The target is a 2Fe-2S ferredoxin-type domain-containing protein from Burkholderiales.

Target sequence: MPSCQAQLQPSGLSFTVQPGQSLLEAALASGIFMARSCRNGTCRACMCRLASGQVRYRVEWPGLSPDEKDEGWTLPCVALPQGDVVLVAPSARRLGDDGGT

Starting antibody Fv: VH: QVQLQESGPGLVKPSETLSLTCTVSGGSISSDDYYWGWIRQPPGKGLEWIGSIHYNGFTYYNPSLKSRVTISVDTSKNQFSLKMNSMTAADTAVYYCARLDITPLPSDPRSLVASFAYWGQGTLVTVSS VL: QSALTQPPSVSGAPGQRVAISCTGSSALIGPDTYVHWYQQLPRTAPKLLIYGNSDRASGVPDRFSGSQSGTSASLVITGLQPEDEADYFCQSTDSRLYAAVFGTGTKVTVL

In silico complex, binder last:
Amino acid sequence: MPSCQAQLQPSGLSFTVQPGQSLLEAALASGIFMARSCRNGTCRACMCRLASGQVRYRVEWPGLSPDEKDEGWTLPCVALPQGDVVLVAPSARRLGDDGGT
Amino acid sequence: QVQLQESGPGLVKPSETLSLTCTVSGGSISSDDYYWGWIRQPPGKGLEWIGSIHYNGFTYYNPSLKSRVTISVDTSKNQFSLKMNSMTAADTAVYYCARLDITPLPSDPRSLVASFAYWGQGTLVTVSS
Amino acid sequence: QSALTQPPSVSGAPGQRVAISCTGSSALIGPDTYVHWYQQLPRTAPKLLIYGNSDRASGVPDRFSGSQSGTSASLVITGLQPEDEADYFCQSTDSRLYAAVFGTGTKVTVL
Repeated sequence: MPSCQAQLQPSGLSFTVQPGQSLLEAALASGIFMARSCRNGTCRACMCRLASGQVRYRVEWPGLSPDEKDEGWTLPCVALPQGDVVLVAPSARRLGDDGGT
Repeated sequence: QVQLQESGPGLVKPSETLSLTCTVSGGSISSDDYYWGWIRQPPGKGLEWIGSIHYNGFTYYNPSLKSRVTISVDTSKNQFSLKMNSMTAADTAVYYCARLDITPLPSDPRSLVASFAYWGQGTLVTVSS
Repeated sequence: QSALTQPPSVSGAPGQRVAISCTGSSALIGPDTYVHWYQQLPRTAPKLLIYGNSDRASGVPDRFSGSQSGTSASLVITGLQPEDEADYFCQSTDSRLYAAVFGTGTKVTVL
């Protein structure tokens, strides 16, 4: 399985996703904050919009309705990209910078 | 040890609303590791999933029942509930509550599966005039 | 509606092997889904037996095993015992609807 690229809007931050990583795991490994809580997809705290690309989920019951999934919502904490993706994640920032309010 | 107990009326008239409550003891309903489900079984027949709820209120419903089913949770009482409108004779069944456990697979710990690991005893609901 | 199909009944003598099939569409059984199995003894609630295709729930004897291939799953009971006489249901999640679907059920009879 090849690695892929994730880009975050509107920040413009990007990071590489290694095979088997969730989007959240890869963001954290690259020093990027994304909203999170439960990490198993049930609390919906990481929910954001998938602007382009495709994902699959490592959990059977992601905390998304079928309508939300069809409208482009995703859960980066349990989402595994199937190629390059673009996410709308306005709260995303590089950890340690603190200047990107 | 977690225990689940269904309560509510055993007899419902046609066109009326069924209300059932599941009381959870020996564990907290307020956990991100679980959904809380309702499943029914008509006498002598198979199992039909009705819906499952997370303690934050997010709910999945069986699409064939969704128009007349509401599942809710009361974390202060450690309970979750089923309301089913417009009952008919076809809705006569044993109704079970169950805990849906979100569990890493031992064989692949990065995969999380969800299975109904604990069930209540079930309560028979008969729809009759 | 999506369905998981099981044979209505299977039987075996004590000590024998029985197998129960569970088949469905690729949305019910495939790479993005898992099959779970439940045992229902007469007049009791179902009990989780196998989860994630092949992992046994706590306390389940190793004579119960599960597998999945293609759009089919199987529960195998070896060394059949009189107490194994029960109904057995497979269950998966429809990957498009996020809906739990139970199989049609199989009655196992111990001769």

Every structure and binding outcome described here comes from computation, not from experiment.

## Mutant 1

Phenylalanine goes in place of H:Asn56 and aspartate in place of H:Ser111. (H: and L: mark the antibody's heavy and light chains, target residues have no prefix, and each chain is numbered sequentially.) H:Asn56, in CDR-H2, grazes Thr42 and Cys43, while H:Ser111, in CDR-H3, grazes Arg58.

The pair is predicted to weaken binding greatly, so the starting design remains the running best. No reliable bound structure emerges, and such faint original contacts do not explain why.

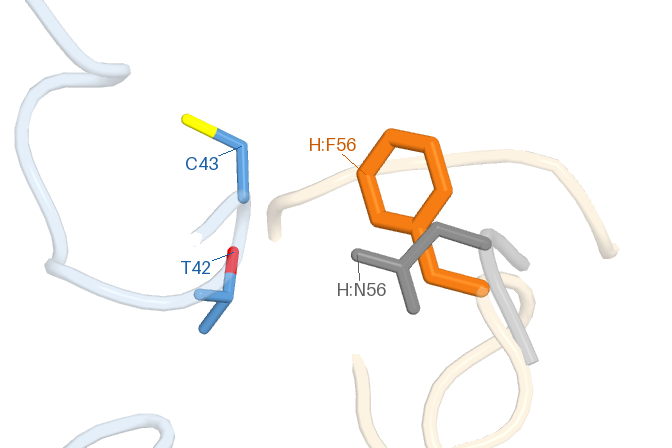
Phenylalanine in place of H:Asn56 near Thr42 and Cys43, with the old side chain gray, the new one orange and target residues blue. In every panel, a dashed line is a polar contact in that particular model; the text follows the consensus of the predictions, so the two can differ.

## Mutant 2

This mutant has proline in place of H:Arg110, aspartate in place of H:Val113 and isoleucine in place of L:Leu97. In CDR-H3, H:Arg110 hydrogen-bonds to the Gly20 backbone and, through its own backbone, to Arg58. H:Val113 brushes Glu60, and L:Leu97, in CDR-L3, brushes Pro66.

Binding is predicted to weaken sharply, and the antibody cannot be placed with confidence. Proline may distort the loop, and aspartate may repel Glu60.

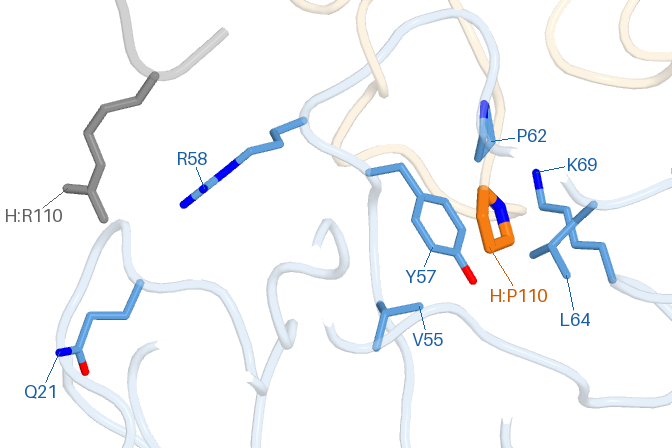
Proline in place of H:Arg110, overlaid on the earlier design's pose, with target residues including Gln21, Tyr57 and Arg58.

## Mutant 3

Proline stands in place of H:Phe58, aspartate in place of H:Ala114 and valine in place of L:Thr93. H:Phe58, in CDR-H2, lies against Arg44, Gly63 and Leu64. The other two touch Trp61, with L:Thr93 hydrogen-bonding to it and the H:Ala114 backbone bonding to Glu60.

Together they are predicted to weaken binding severely. Without a dependable structure, a lost aromatic surface and an acid beside Glu60 are only plausible causes.

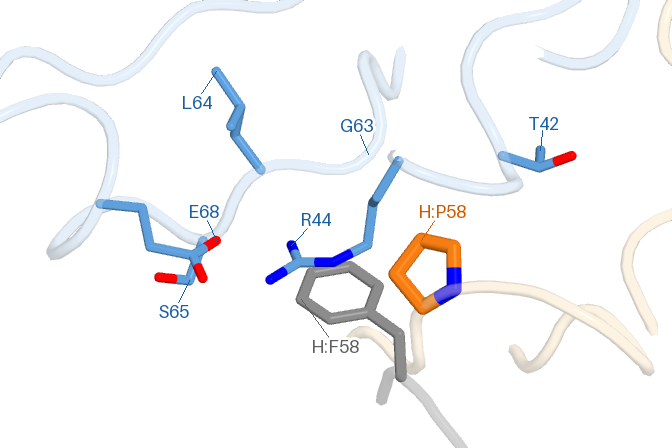
Proline in place of H:Phe58, near Arg44, Gly63 and Leu64.

## Mutant 4

The substitutions are aspartate in place of H:Ser52, alanine in place of H:Ser111 and leucine in place of H:Val113. The old residues only skim Trp61, Arg58 and Glu60, respectively.

This set is predicted to weaken binding and is dropped. H:Asp52 rests against Trp61 and L:Asp32 gains a salt bridge to Arg56, so the contacts alone do not explain the loss. Burying a carboxylate against the indole ring may be costly.

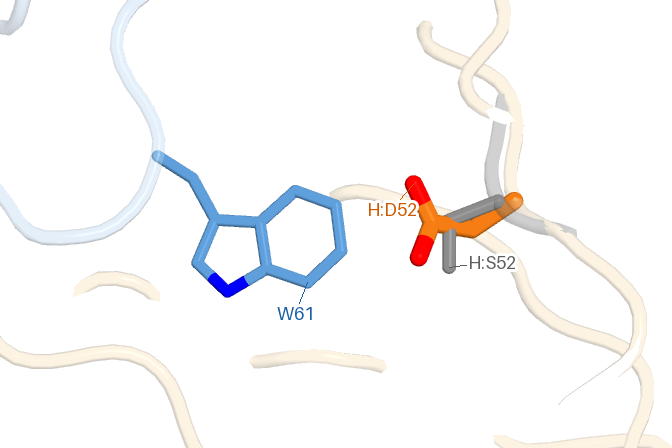
Aspartate in place of H:Ser52, beside Trp61.

## Mutant 5

Asparagine goes in place of H:Tyr35 and leucine in place of H:Ala114. The tyrosine, in CDR-H1, covers Thr42 and hydrogen-bonds to the Trp61 backbone; the alanine meets Glu60 and Trp61.

The prediction is that binding weakens. H:Leu114 keeps alanine's contacts, but H:Asn35 scarcely reaches Thr42 and loses the Trp61 bond. Hydrogen bonds from H:His54 to Thr42 and H:Tyr60 to Leu64 also disappear, although H:His54 now touches Cys43. Either size change could unsettle these neighbours.

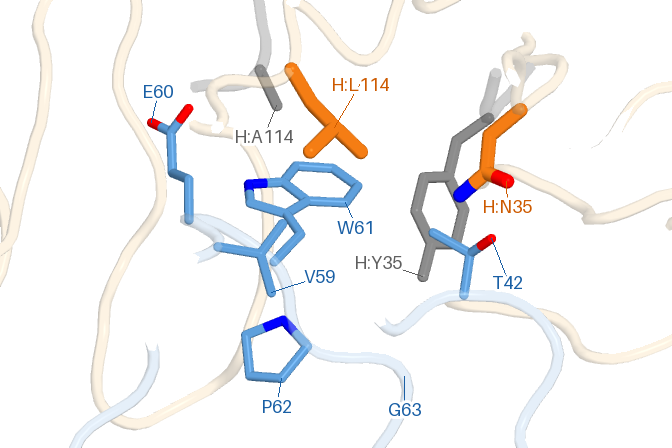
Leucine in place of H:Ala114 and asparagine in place of H:Tyr35, around Thr42, Glu60 and Trp61.

## Mutant 6

Here methionine is in place of H:Leu112, phenylalanine in place of L:Tyr34 and leucine in place of L:Ser95. H:Leu112 nestles against Asn40 and Val59, pairing its backbone with those of Arg58 and Glu60. L:Tyr34 leans on Glu60, and L:Ser95 grazes Lys69.

Predicted binding is essentially unchanged, and the starting design stays. Methionine and phenylalanine preserve the packing, as similar side chains often do. New hydrogen bonds to Lys69 and Gly63 may offset those lost to Glu60, Trp61 and Pro62.

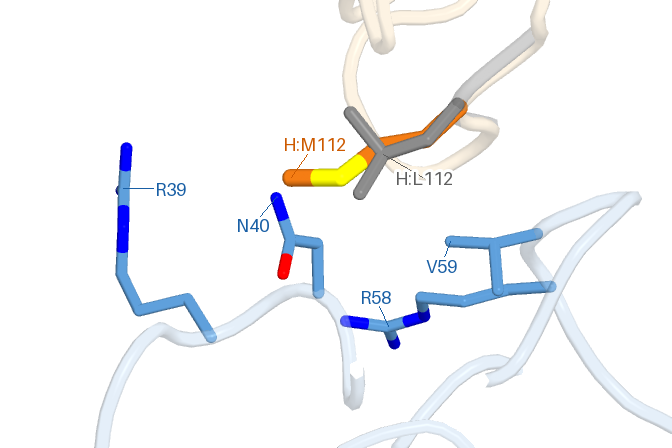
Methionine in place of H:Leu112, with Arg39, Asn40, Arg58 and Val59.

## Mutant 7

CDR-H2 receives arginine in place of H:Ser52 and isoleucine in place of H:Tyr60. The serine hardly reaches Trp61, whereas the tyrosine contacts Trp61 and Leu64 and hydrogen-bonds to the Pro62 and Leu64 backbones.

The pair is predicted to strengthen binding, and both substitutions enter the running best. H:Arg52 lies against Trp61, and H:Ile60 against Ser65. L:Tyr98 gains packing and a backbone hydrogen bond with Trp61 but loses its bond to Lys69, and L:Thr93 loses its bond to Trp61. Arginine may suit the indole better than aspartate because cations favor aromatic faces, though its contribution is not isolated.

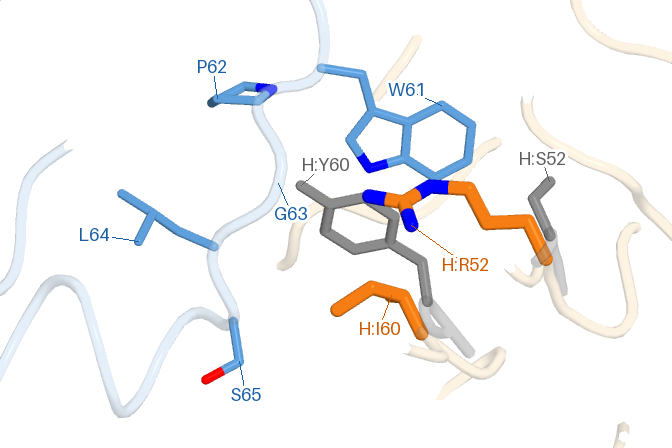
Isoleucine in place of H:Tyr60 and arginine in place of H:Ser52, along Trp61 to Ser65.

## Mutant 8

Isoleucine goes in place of H:Tyr35, which contacts Thr42 and the Trp61 backbone, and arginine in place of L:Thr93, which touches Trp61.

Binding is predicted to stay about level, so neither is kept. H:Ile35 still covers Thr42, and H:Arg52 takes over the bond to the Trp61 backbone. L:Arg93 touches Glu60 and Trp61 and bonds to the Glu60 backbone. These gains may balance packing lost by H:Ile60 and L:Tyr98.

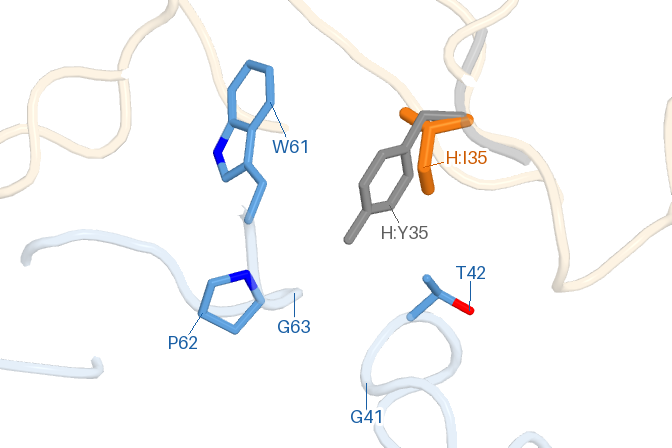
Isoleucine in place of H:Tyr35, near Thr42 and Trp61.

## Mutant 9

This mutant carries leucine in place of H:Asp32, glutamate in place of H:Tyr35 and tyrosine in place of H:Phe58. In CDR-H1, H:Asp32 touches Cys38 and bonds through its backbone to Asn40 and Thr42, while H:Tyr35 links Thr42 and Trp61. H:Phe58 spans Arg44 and Gly63 to Ser65.

A large weakening of binding is predicted, with no trustworthy bound arrangement. Disturbing the hold around Thr42 could be responsible, as could the added hydroxyl at H:58.

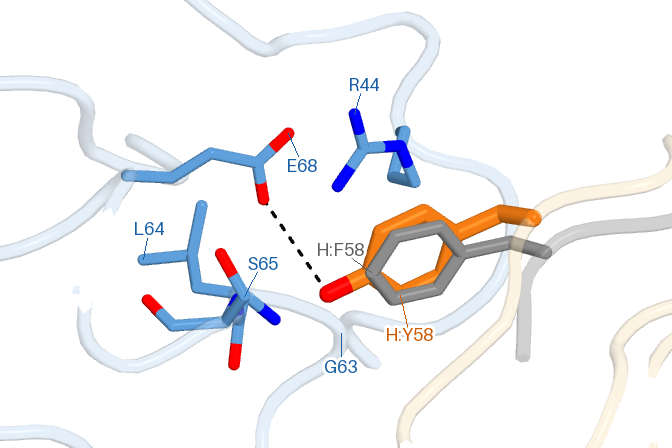
Tyrosine in place of H:Phe58, near Arg44, Ser65 and Glu68.

## Mutant 10

Tyrosine appears in place of H:Asp32, leucine in place of H:Tyr35 and aspartate in place of H:Ala114. The first two original residues share Thr42, and the alanine contacts Glu60 and Trp61.

These substitutions are predicted to weaken binding drastically, leaving the new contacts uncertain. As in mutant 3, aspartate may be unwelcome beside Glu60, but the CDR-H1 changes could matter as much.

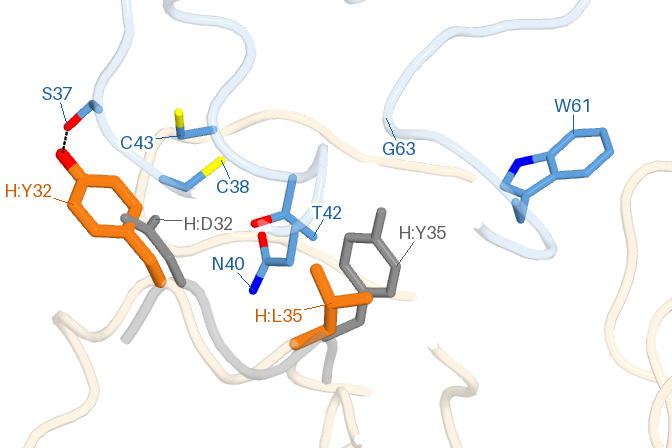
Tyrosine in place of H:Asp32 and leucine in place of H:Tyr35, near Cys38, Asn40, Thr42 and Trp61.

## Mutant 11

Glutamate goes in place of H:Phe58 and glycine in place of L:Tyr98. The phenylalanine covers Arg44 and Gly63 to Ser65; the tyrosine, in CDR-L3, covers Trp61, Pro62, Leu64, Pro66 and Lys69.

The combination is predicted to weaken binding. H:Glu58 forms a salt bridge with Arg44 but leaves the neighbouring loop, and L:Gly98 only brushes Trp61 and Pro66. The bridge probably cannot repay so much lost packing.

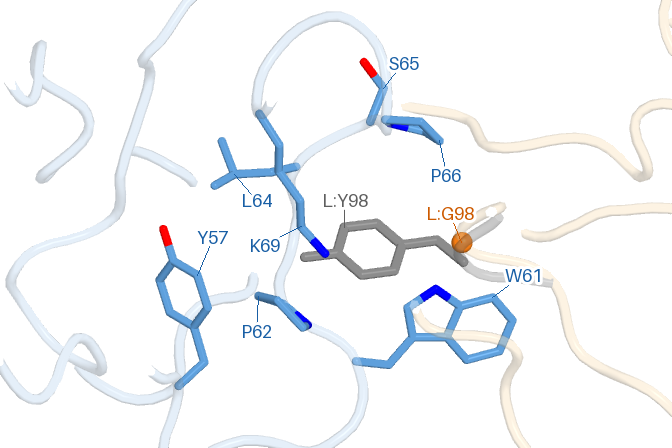
Glycine in place of L:Tyr98, near Trp61, Pro66 and Lys69.

## Mutant 12

Proline stands in place of H:Ser115, a CDR-H3 residue without lasting target contact, and glutamate in place of L:Tyr98, whose contacts run from Trp61 to Lys69.

Binding is predicted to strengthen relative to mutant 7, making this the running best. L:Glu98 keeps the backbone bond to Trp61, still touches Trp61, Pro66 and Lys69, and adds a salt bridge to Lys69. H:Pro115 grazes Glu60, H:Val113 settles against it, and H:Arg110 bonds to Gly20 while approaching the like-charged Arg58. Charge pairing with Lys69, a stiffer CDR-H3, or both may explain the gain.

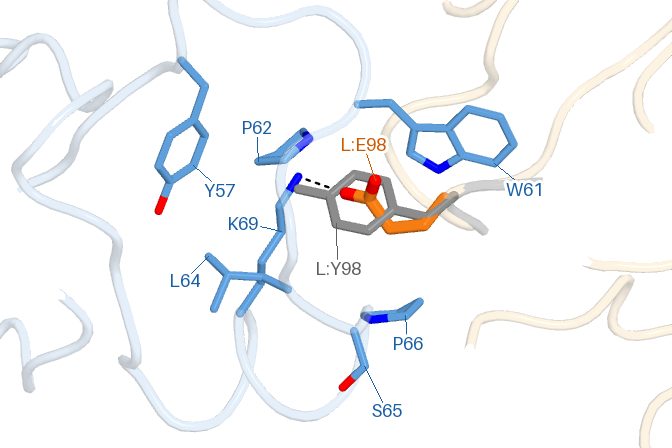
Glutamate in place of L:Tyr98, near Trp61, Pro66 and Lys69.

## Mutant 13

Tyrosine goes in place of H:Phe58, against Arg44 and Gly63 to Ser65, and valine in place of H:Phe116, a CDR-H3 residue that skims Trp61.

The two are predicted to weaken binding greatly. H:Tyr58 hydrogen-bonds to Arg44, Glu68 and the Ser65 backbone, yet retains packing only with Arg44. H:Val113 and L:Tyr34 come away from Glu60, and L:Glu98 loses its bond to Trp61. The new bonds may be poor compensation for packing, or valine may leave CDR-H3 undersupported.

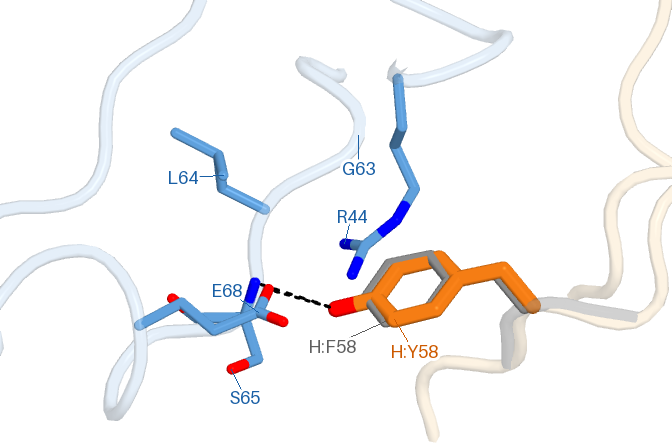
Tyrosine in place of H:Phe58, with Arg44, Gly63, Leu64, Ser65 and Glu68.

## Mutant 14

The substitutions are glutamate in place of H:Pro106, arginine in place of H:Ser111 and glutamine in place of L:Leu97. The proline, in CDR-H3, has no persistent target contact; the others graze Arg58 and Pro66, respectively.

This trio is predicted to strengthen binding and is carried forward. The new residues touch the target as little as the old, so contacts do not explain the gain. An effect on loop shape or solvation is possible.

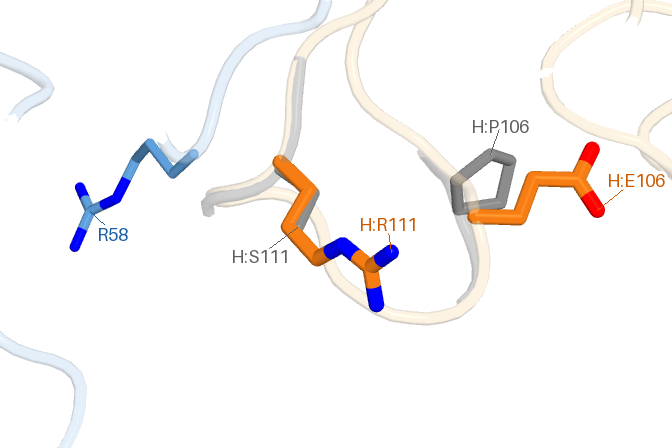
Arginine in place of H:Ser111 and glutamate in place of H:Pro106, with Arg58.

## Mutant 15

Leucine goes in place of H:Ile60, which touches Ser65, and glutamate in place of H:Leu112, which contacts Asn40 and Val59 and pairs with the Arg58 and Glu60 backbones.

Predicted binding weakens, and the running best stands. H:Leu60 adds contact with Trp61, but H:Glu112 keeps only the backbone bond to Glu60. Since methionine preserves the packing here, this site probably prefers a nonpolar side chain.

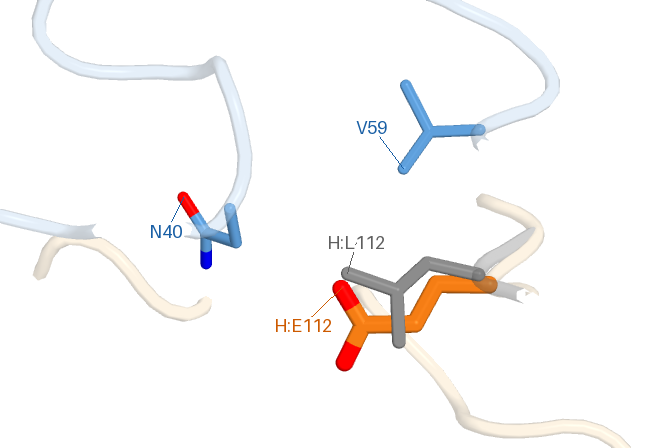
Glutamate in place of H:Leu112, with Asn40 and Val59.

## What the predictions favor

Mutant 14 is the overall best, predicted to bind far more strongly than the start, with moderate confidence in its modelled interface. It carries H:Arg52, H:Ile60, H:Glu106, H:Arg111, H:Pro115, L:Gln97 and L:Glu98.

Final design: VH: QVQLQESGPGLVKPSETLSLTCTVSGGSISSDDYYWGWIRQPPGKGLEWIGRIHYNGFTIYNPSLKSRVTISVDTSKNQFSLKMNSMTAADTAVYYCARLDITPLESDPRRLVAPFAYWGQGTLVTVSS VL: QSALTQPPSVSGAPGQRVAISCTGSSALIGPDTYVHWYQQLPRTAPKLLIYGNSDRASGVPDRFSGSQSGTSASLVITGLQPEDEADYFCQSTDSRQEAAVFGTGTKVTVL

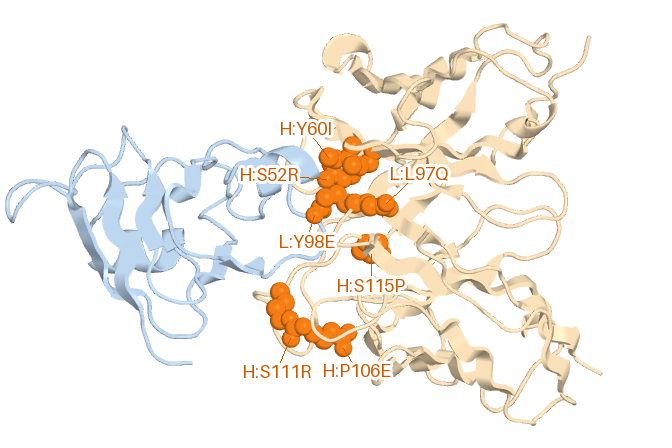
The whole final complex, with the target pale blue, the binder pale orange and side chains that differ from the start as orange spheres.

The predictions favor enclosing Trp61 with H:Trp49, H:Arg52, H:Leu100, H:Ala114, L:Thr93 and L:Ala100, while L:His36 and the CDR-H3 backbone hydrogen-bond to Glu60. Around this core they favor phenylalanine at H:58, a nonpolar residue at H:112, and H:Asp32, H:Tyr35 and H:His54 holding Thr42. Arginine at H:52 is favored together with isoleucine at H:60, and proline at H:115 together with a glutamate at L:98 that faces Lys69.

They disfavor acids at H:52, H:112 and H:114, proline at H:110, and trading the packing of H:Phe58 for polar contacts. Each of these warnings is an inference, because every mutant changes several positions at once.